Substitutions in a minibinder directed at a DUF2958 domain-containing protein from Hyphomicrobiales

Target sequence: MKIFTKEILDQLAANGAATRAAQNAGQREPDHVPVVKVFNPYGDATWLLTESDPAEPDRLYGLCDLGMGEPELGYVARSEMESVRVNIGGHGLPLERDLYWSTEEPLSVHTERARQARRIMS

Starting binder sequence: QTKIEIKQEYAKEYNKAKADFRLARLGYEDAKKAEEEGTGDPETNKILKKINLIIMIITAIIMFINELKIKALQ

Here is the predicted structure of the unmutated complex.
């Protein structure tokens, strides 16, 4: 299964370009709706990603929850996410995209909810 | 409950069943390999293969049902 489809990557890039344009114009950055949820099916790690960096497309941005009670906004490398292997019974298993997940709420709403709950609640 | 919240519940059940299916598939493959290599107890390996196949069938059905429920909401 692909974690990042072409459609997802295009939307992440479009969001990143919009953020860069706002920054260059001295304007307030947009509050994007997350495009994709990535998670560890065998643990508590979850990511809600909104944009990729136009200058570094491997660098993704969003709400990152490593399962330690400290969900935070931050960056993650797409290549690192695709390389993660979770050891289950001697087998290395990948992270997954939540296939049936969607949201209409912007990242800021997810972030505030997660801070209060100390975990992503989506 | 909103449609989004109900869909999220079905998606959680789907994700859990998928994870359980994958673990059962690995358990089946491990028991089959032990039989081929002559390791472990032959009766235990046979039982583990049967149990894991049953779990795969059940979890595949749960995945299918929840996919149908999600599509019915759209």
């Amino acid at each position: 299964m692909k974690i990042f489809t072409k459609e997802i990557l295009d939307q992440l890039a479009a969001n990143g370009a919009a953020t860069r344009a706002a920054q260059n114009a001295g304007q307030r950055e947009p509050d994007h709706v997350p495009v994709v949820k990535v998670f560890n099916p065998y643990g508590d790690a979850t990511w809600l990603l909104t944009e990729s960096d136009p200058a570094e497309p491997d660098r993704l941005y969003g709400l990152c929850d490593l399962g330690m009670g400290e969900p935070e906004l931050g960056y993650v490398a797409r290549s690192e996410m695709e390389s993660v292997r979770v050891n289950i019974g001697g087998h290395g298993l990948p992270l997954e995209r939540d296939l049936y997940w969607s949201t209409e709420e912007p990242l800021s709403v997810h972030t505030e909810r997660a801070r209060q709950a100390r975990r992503i609640m989506s | 409950q909103t449609k989004i919240e109900i869909k999220q519940e079905y998606a959680k059940e789907y994700n859990k069943a998928k994870a359980d299916f994958r673990l059962a598939r690995l358990g089946y493959e491990d028991a089959k390999k032990a039989e081929e290599e002559g390791t472990g107890d032959p009766e235990t390996n046979k039982i583990l293969k049967k149990i894991n196949l049953i779990i795969m069938i059940i979890t595949a059905i749960i995945m299918f049902i929840n996919e149908l429920k999600i599509k019915a909401l759209q």

The site on the DUF2958 protein combines strand residues (Phe39, Ile88, His91, Leu93) with loop residues (including Tyr42, Glu96, Asp98, Tyr100 and Glu104). The 74-residue binder lays its first helix across this surface, while its second helix reaches target Tyr100. All structures and binding effects described here are computed estimates that await experimental confirmation. Each round compares a variant with the incumbent, the best design so far.

Round 1. When p.Leu23Trp is introduced into the starting design, predicted binding is greatly weakened. Binder Leu23, in the first helix, rests against target Tyr42 and Ile88, whereas the tryptophan variant cannot be placed reliably on the target. The indole is probably too bulky for this hydrophobic patch, and leucine stays.

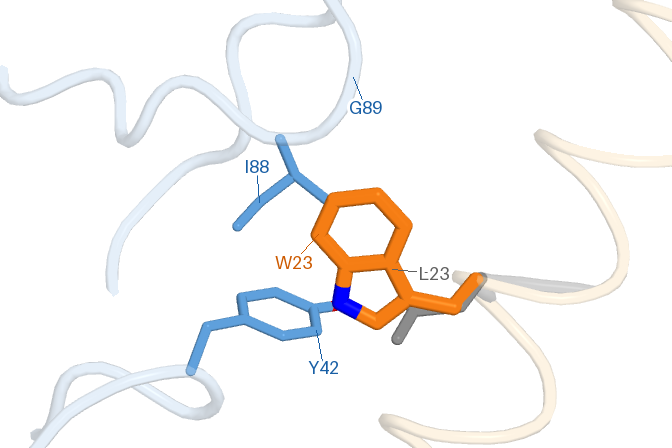
Close-up of p.Leu23Trp laid onto the incumbent's pose, with the old side chain in gray, the new one in orange, and target Tyr42, Ile88 and Gly89 in blue. The close-ups each come from a single predicted structure, whose polar contacts are dashed; the discussion ignores those that don't recur across predictions.

Round 2. The prediction for p.Ala11Val is a large setback. Both alanine and valine at this first-helix position touch target Tyr100, so the contacts alone do not explain the loss. Valine may crowd the ring, and its branched side chain is also less suited to a helix. Alanine is retained.

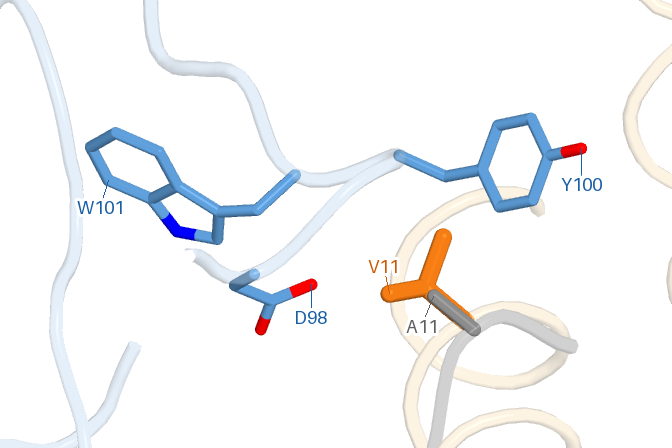
The p.Ala11Val substitution beside target Asp98, Tyr100 and Trp101.

Round 3. In terms of predicted binding, p.Leu26Asn leaves the binder on par with the incumbent. Leu26, in the first helix, covers target His91 and Leu93. The variant sits differently, with Asn26 against target Arg28 and Glu29 and hydrogen-bonded to the Glu29 backbone. The tie therefore says little about asparagine at the original patch, and the substitution is not kept.

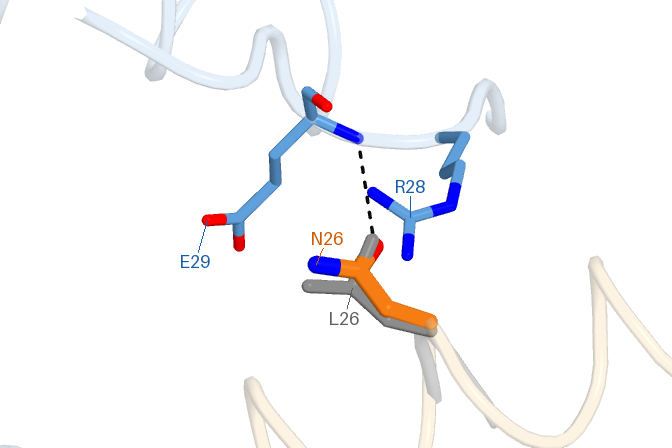
The p.Leu26Asn substitution near target Arg28 and Glu29, with the incumbent laid onto the variant's pose.

Round 4. With p.Ile4Val, modelled binding is essentially unchanged. Ile4, near the start of the first helix, leans on target Glu104, while the shorter valine makes no lasting contact. This peripheral interaction appears to contribute little. The incumbent stands.

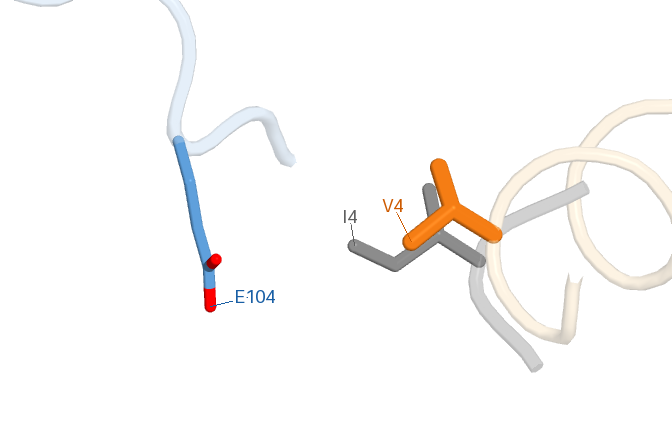
Close-up of p.Ile4Val and target Glu104.

Round 5. The computed result for p.Glu67Leu is a neutral change. Glu67, in the second helix, lies against target Tyr100 and hydrogen-bonds to it. Leucine keeps the packing but cannot form the bond, and binder Gln8 gains contact with target Trp101. Packing may make up for the missing bond in this design. Glutamate stays.

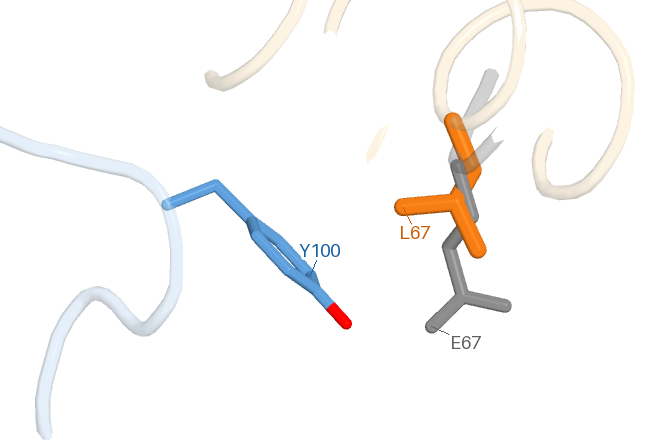
The p.Glu67Leu substitution next to target Tyr100.

Round 6. For binding the target, p.Leu23Tyr is expected to make the binder inferior to the incumbent. Tyrosine still reaches target Ile88 but loses leucine's contact with target Tyr42. As with tryptophan, a large, flat ring seems to fit here less well than a compact aliphatic group. Leucine is retained.

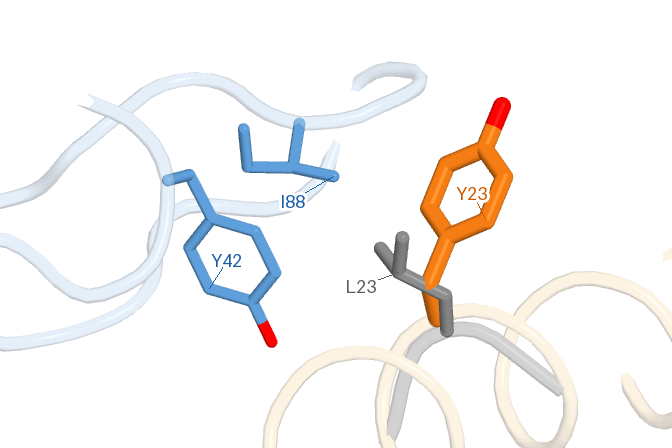
Close-up of p.Leu23Tyr with target Tyr42 and Ile88.

Round 7. When p.Ile4Trp/p.Leu23Phe is introduced, predicted binding is weakened. Trp4 leaves target Glu104 to lie against target Ser102 and hydrogen-bond to its backbone, while Phe23 keeps target Ile88 but loses Tyr42. Elsewhere, binder Gln8 meets target Trp101, the backbone of binder Ala19 hydrogen-bonds to target Tyr42, and binder Lys18 loses its salt bridge to target Glu96. The resemblance to round 6 casts suspicion on Phe23, but the effects cannot be separated. Neither substitution is kept.

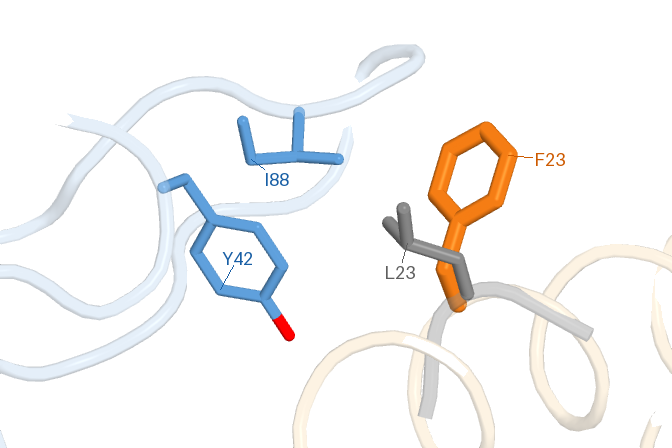
The p.Leu23Phe substitution with target Tyr42 and Ile88.

Round 8. For p.Leu23Ile/p.Ile70Tyr, the prediction is a severe setback. In the incumbent, Leu23 contacts target Tyr42 and Ile88, and Ile70, in the second helix, contacts target Tyr100. The variant has no dependable bound arrangement. Altered branching at position 23, added bulk at position 70, or both could be responsible, and the pair is discarded.

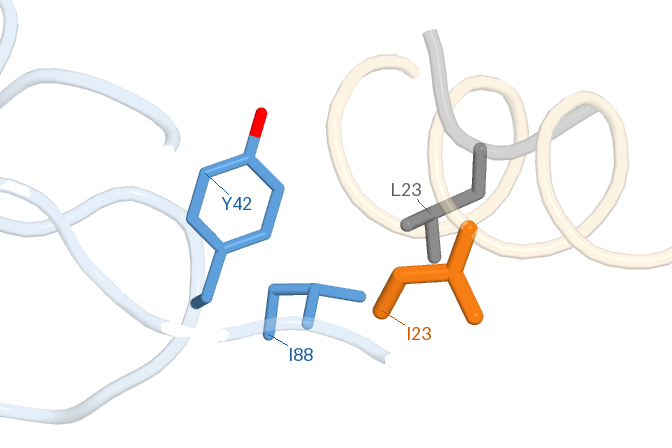
Close-up of p.Leu23Ile near target Tyr42 and Ile88.

Round 9. In terms of modelled binding, p.Gln8Asn/p.Tyr14Phe makes the binder superior to the incumbent. Both positions lie in the first helix. Gln8 only grazes target Trp101, Ser102 and Ser122, whereas Asn8 settles against Trp101 and hydrogen-bonds to the Ser102 backbone. Binder Lys7 also gains hydrogen bonds to target Ser102 and the Tyr100 backbone. Phe14 contacts target Tyr100, as tyrosine does. The shorter amide may fit the loop more closely, although this round alone cannot assign credit. Both substitutions are carried forward.

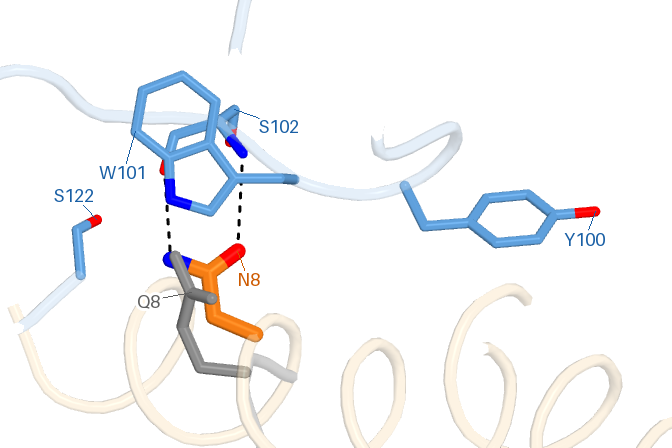
The p.Gln8Asn substitution among target Tyr100, Trp101, Ser102 and Ser122.

Round 10. Introducing p.Asn15Asp sharply weakens predicted binding. Asn15, in the first helix, touches target Phe39 and hydrogen-bonds to target Asp98. Aspartate replaces a hydrogen-bond donor with a negative charge, which Asp98 probably repels. The binder adopts another pose, in which Asp15 forms a salt bridge with target Arg59 and contacts target Tyr75. Asparagine is retained.

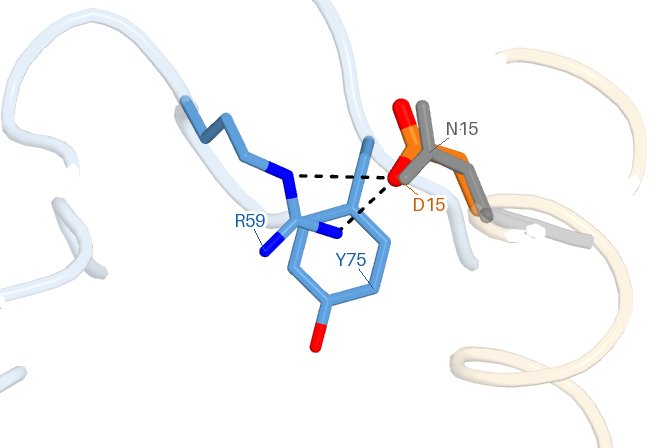
The p.Asn15Asp substitution near target Arg59 and Tyr75, with the incumbent laid onto the variant's pose.

Round 11. The computed outcome for p.Ile70Leu is a major setback. Binder Ile70 sits against target Tyr100, but with leucine the placement of the binder becomes uncertain. Because these side chains are isomers, the result suggests that shape matters here and that hydrophobicity alone is insufficient. Isoleucine stays.

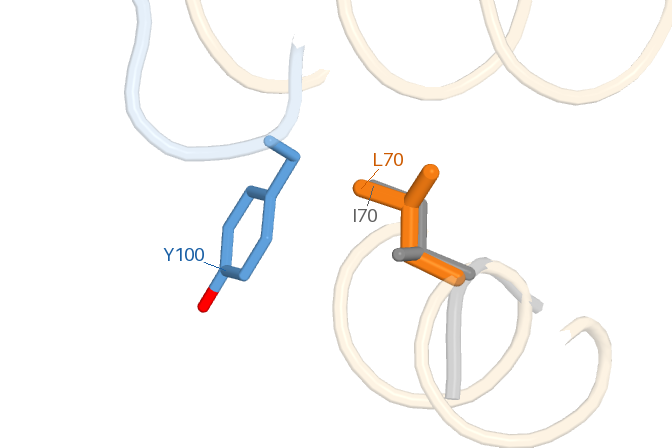
Close-up of p.Ile70Leu and target Tyr100, with the variant laid onto the incumbent's pose.

Round 12. Applied to the current incumbent, p.Ile4Val gives a binder predicted to be on par with it. This time valine preserves isoleucine's contact with target Glu104. The outcome matches round 4, where that contact is absent, which again suggests that it matters little. The substitution is not kept.

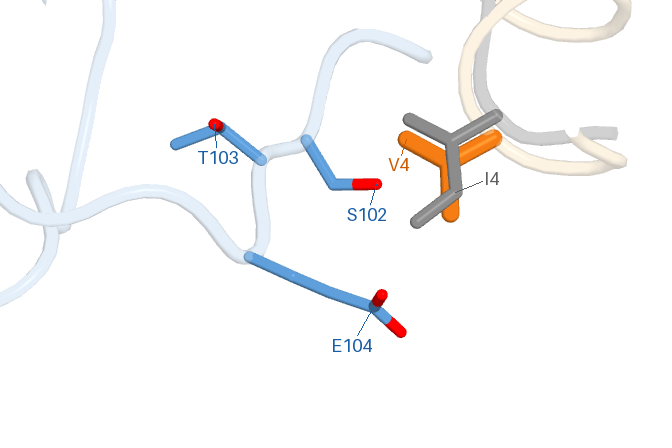
The p.Ile4Val substitution beside target Ser102, Thr103 and Glu104.

Round 13. When p.Phe14Tyr is introduced, predicted binding improves. Either ring lies against target Tyr100, and the contacts do not reveal why the hydroxyl helps. The variant becomes the incumbent. It differs from the starting design only by p.Gln8Asn, so the gain in round 9 can now be assigned to Asn8, which outweighs an unfavorable change at position 14.

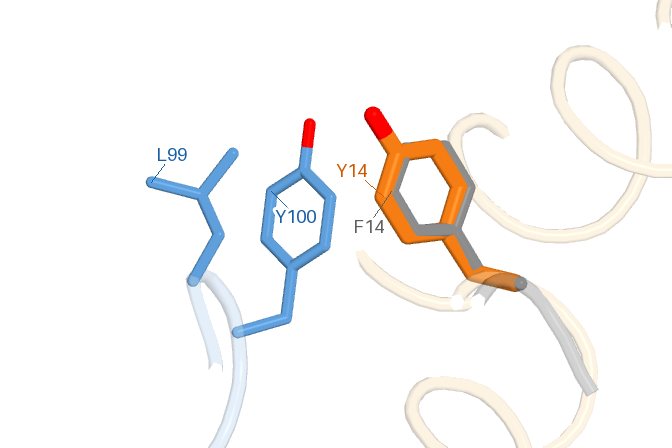
Close-up of p.Phe14Tyr with target Leu99 and Tyr100.

Round 14. The prediction for p.Lys7Tyr/p.Glu67Phe is a large setback. In the incumbent, Lys7 hydrogen-bonds to target Ser102 and the Tyr100 backbone, while Glu67 both touches and hydrogen-bonds to target Tyr100. The variant docks differently, and neither new ring holds a steady contact. Losing these polar interactions may loosen the hold on the loop, but the share of each substitution is unknown. Both are discarded.

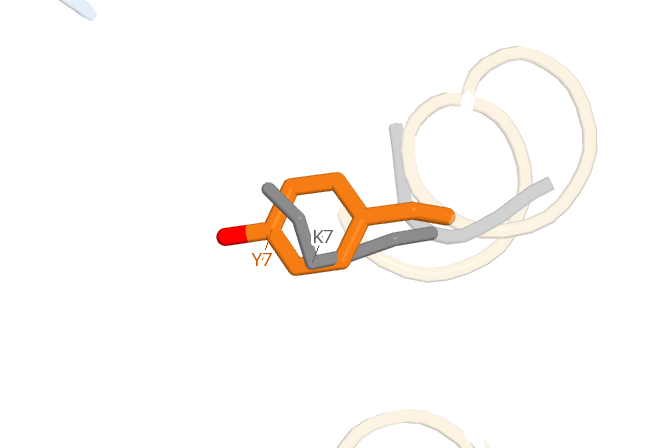
The p.Lys7Tyr substitution with the incumbent laid onto the variant's pose and no target residue near enough to draw.

Round 15. For binding the target, p.Glu67Met is expected to make the binder far inferior to the incumbent. Methionine cannot reproduce glutamate's hydrogen bond to target Tyr100, and no reliable complex emerges. The bond alone is an incomplete explanation, since leucine also lacks it and is tolerated in round 5. Methionine's greater flexibility may matter, or the design with Asn8 may depend more on Glu67. Glutamate is retained.

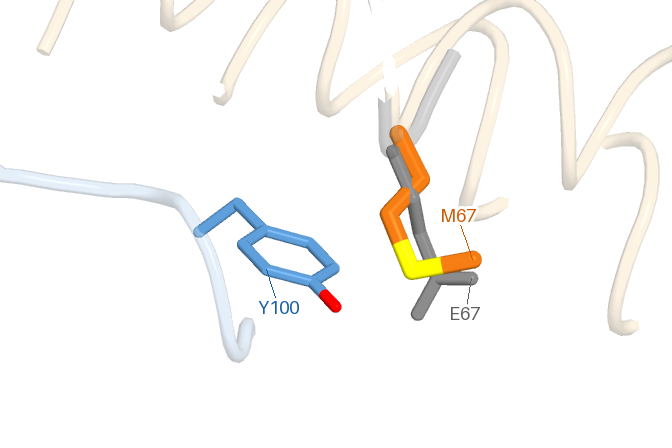
Close-up of p.Glu67Met next to target Tyr100.

Round 16. With p.Arg22Thr, modelled binding improves. Arg22, in the first helix, lies against target Leu93 and forms a salt bridge with target Glu96, whereas threonine merely brushes target Tyr42 and Leu93. The contacts do not account for the gain. Possibly the long, charged side chain costs more to immobilize and desolvate than it returns, given that binder Lys18 already pairs with Glu96. Thr22 is carried forward.

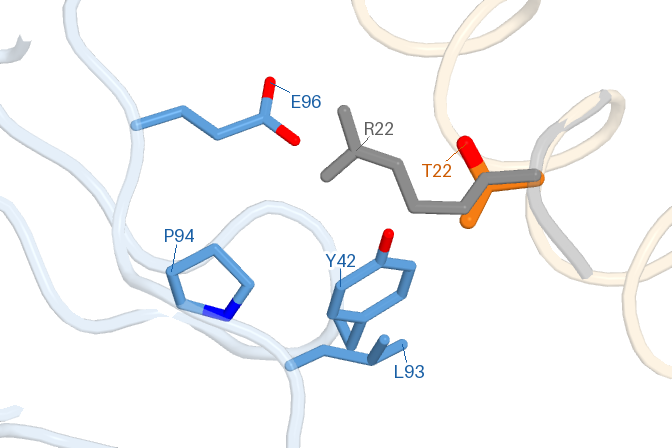
The p.Arg22Thr substitution among target Tyr42, Leu93, Pro94 and Glu96.

Round 17. The computed result for p.Ala19Arg is a neutral change. Arginine, like alanine at this first-helix position, contacts target Tyr42, but binder Leu23 loses touch with target Ile88. There appears to be room for a longer side chain, though with no net benefit. Alanine stays.

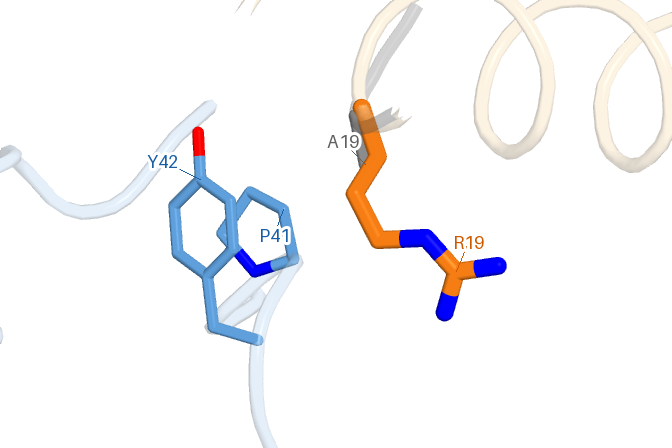
Close-up of p.Ala19Arg with target Pro41 and Tyr42.

The best design overall is the incumbent from round 16, which carries p.Gln8Asn/p.Arg22Thr. It is predicted to bind far better than the starting design, and its interface is modelled with confidence.

Final binder sequence: QTKIEIKNEYAKEYNKAKADFTLARLGYEDAKKAEEEGTGDPETNKILKKINLIIMIITAIIMFINELKIKALQ

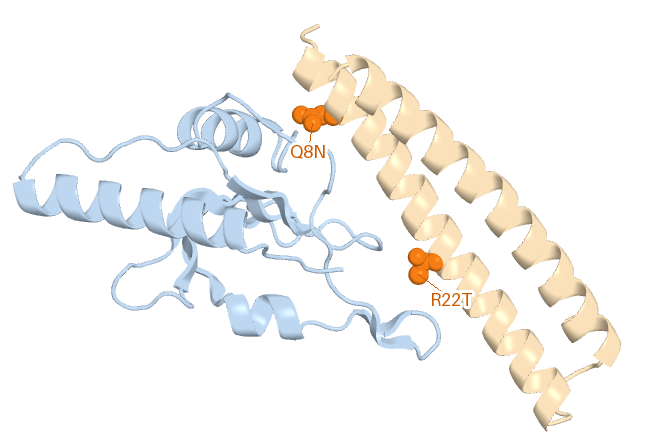
The final complex, with the target in pale blue, the binder in pale orange, and the side chains introduced by p.Gln8Asn/p.Arg22Thr as orange spheres.

The predictions favor a binder that encloses target Tyr100 with closely fitted side chains: a small alanine at position 11, tyrosine rather than phenylalanine at 14, isoleucine at 70, and a hydrogen-bonding glutamate at 67, although leucine serves about as well there in the starting design. They also favor polar contacts along the target loop from Tyr100 to Ser102, supplied by binder Lys7 and the short amide of Asn8.

Further along the first helix, the favored design offers a neutral hydrogen-bond donor at position 15 to target Asp98, a lysine at 18 to target Glu96, and a leucine at 23 to target Tyr42 and Ile88. The small threonine is preferred over arginine at 22, despite the lost salt bridge. Binder Leu26 and Asp30 complete the interface around target His91, though their importance is unresolved, and positions 4 and 19 tolerate the single substitutions tried.

The predictions argue against tryptophan or tyrosine at binder position 23, valine at 11, a negative charge at 15, methionine at 67 and even the isomeric leucine at 70, as well as against replacing Lys7 and Glu67 together with aromatic residues.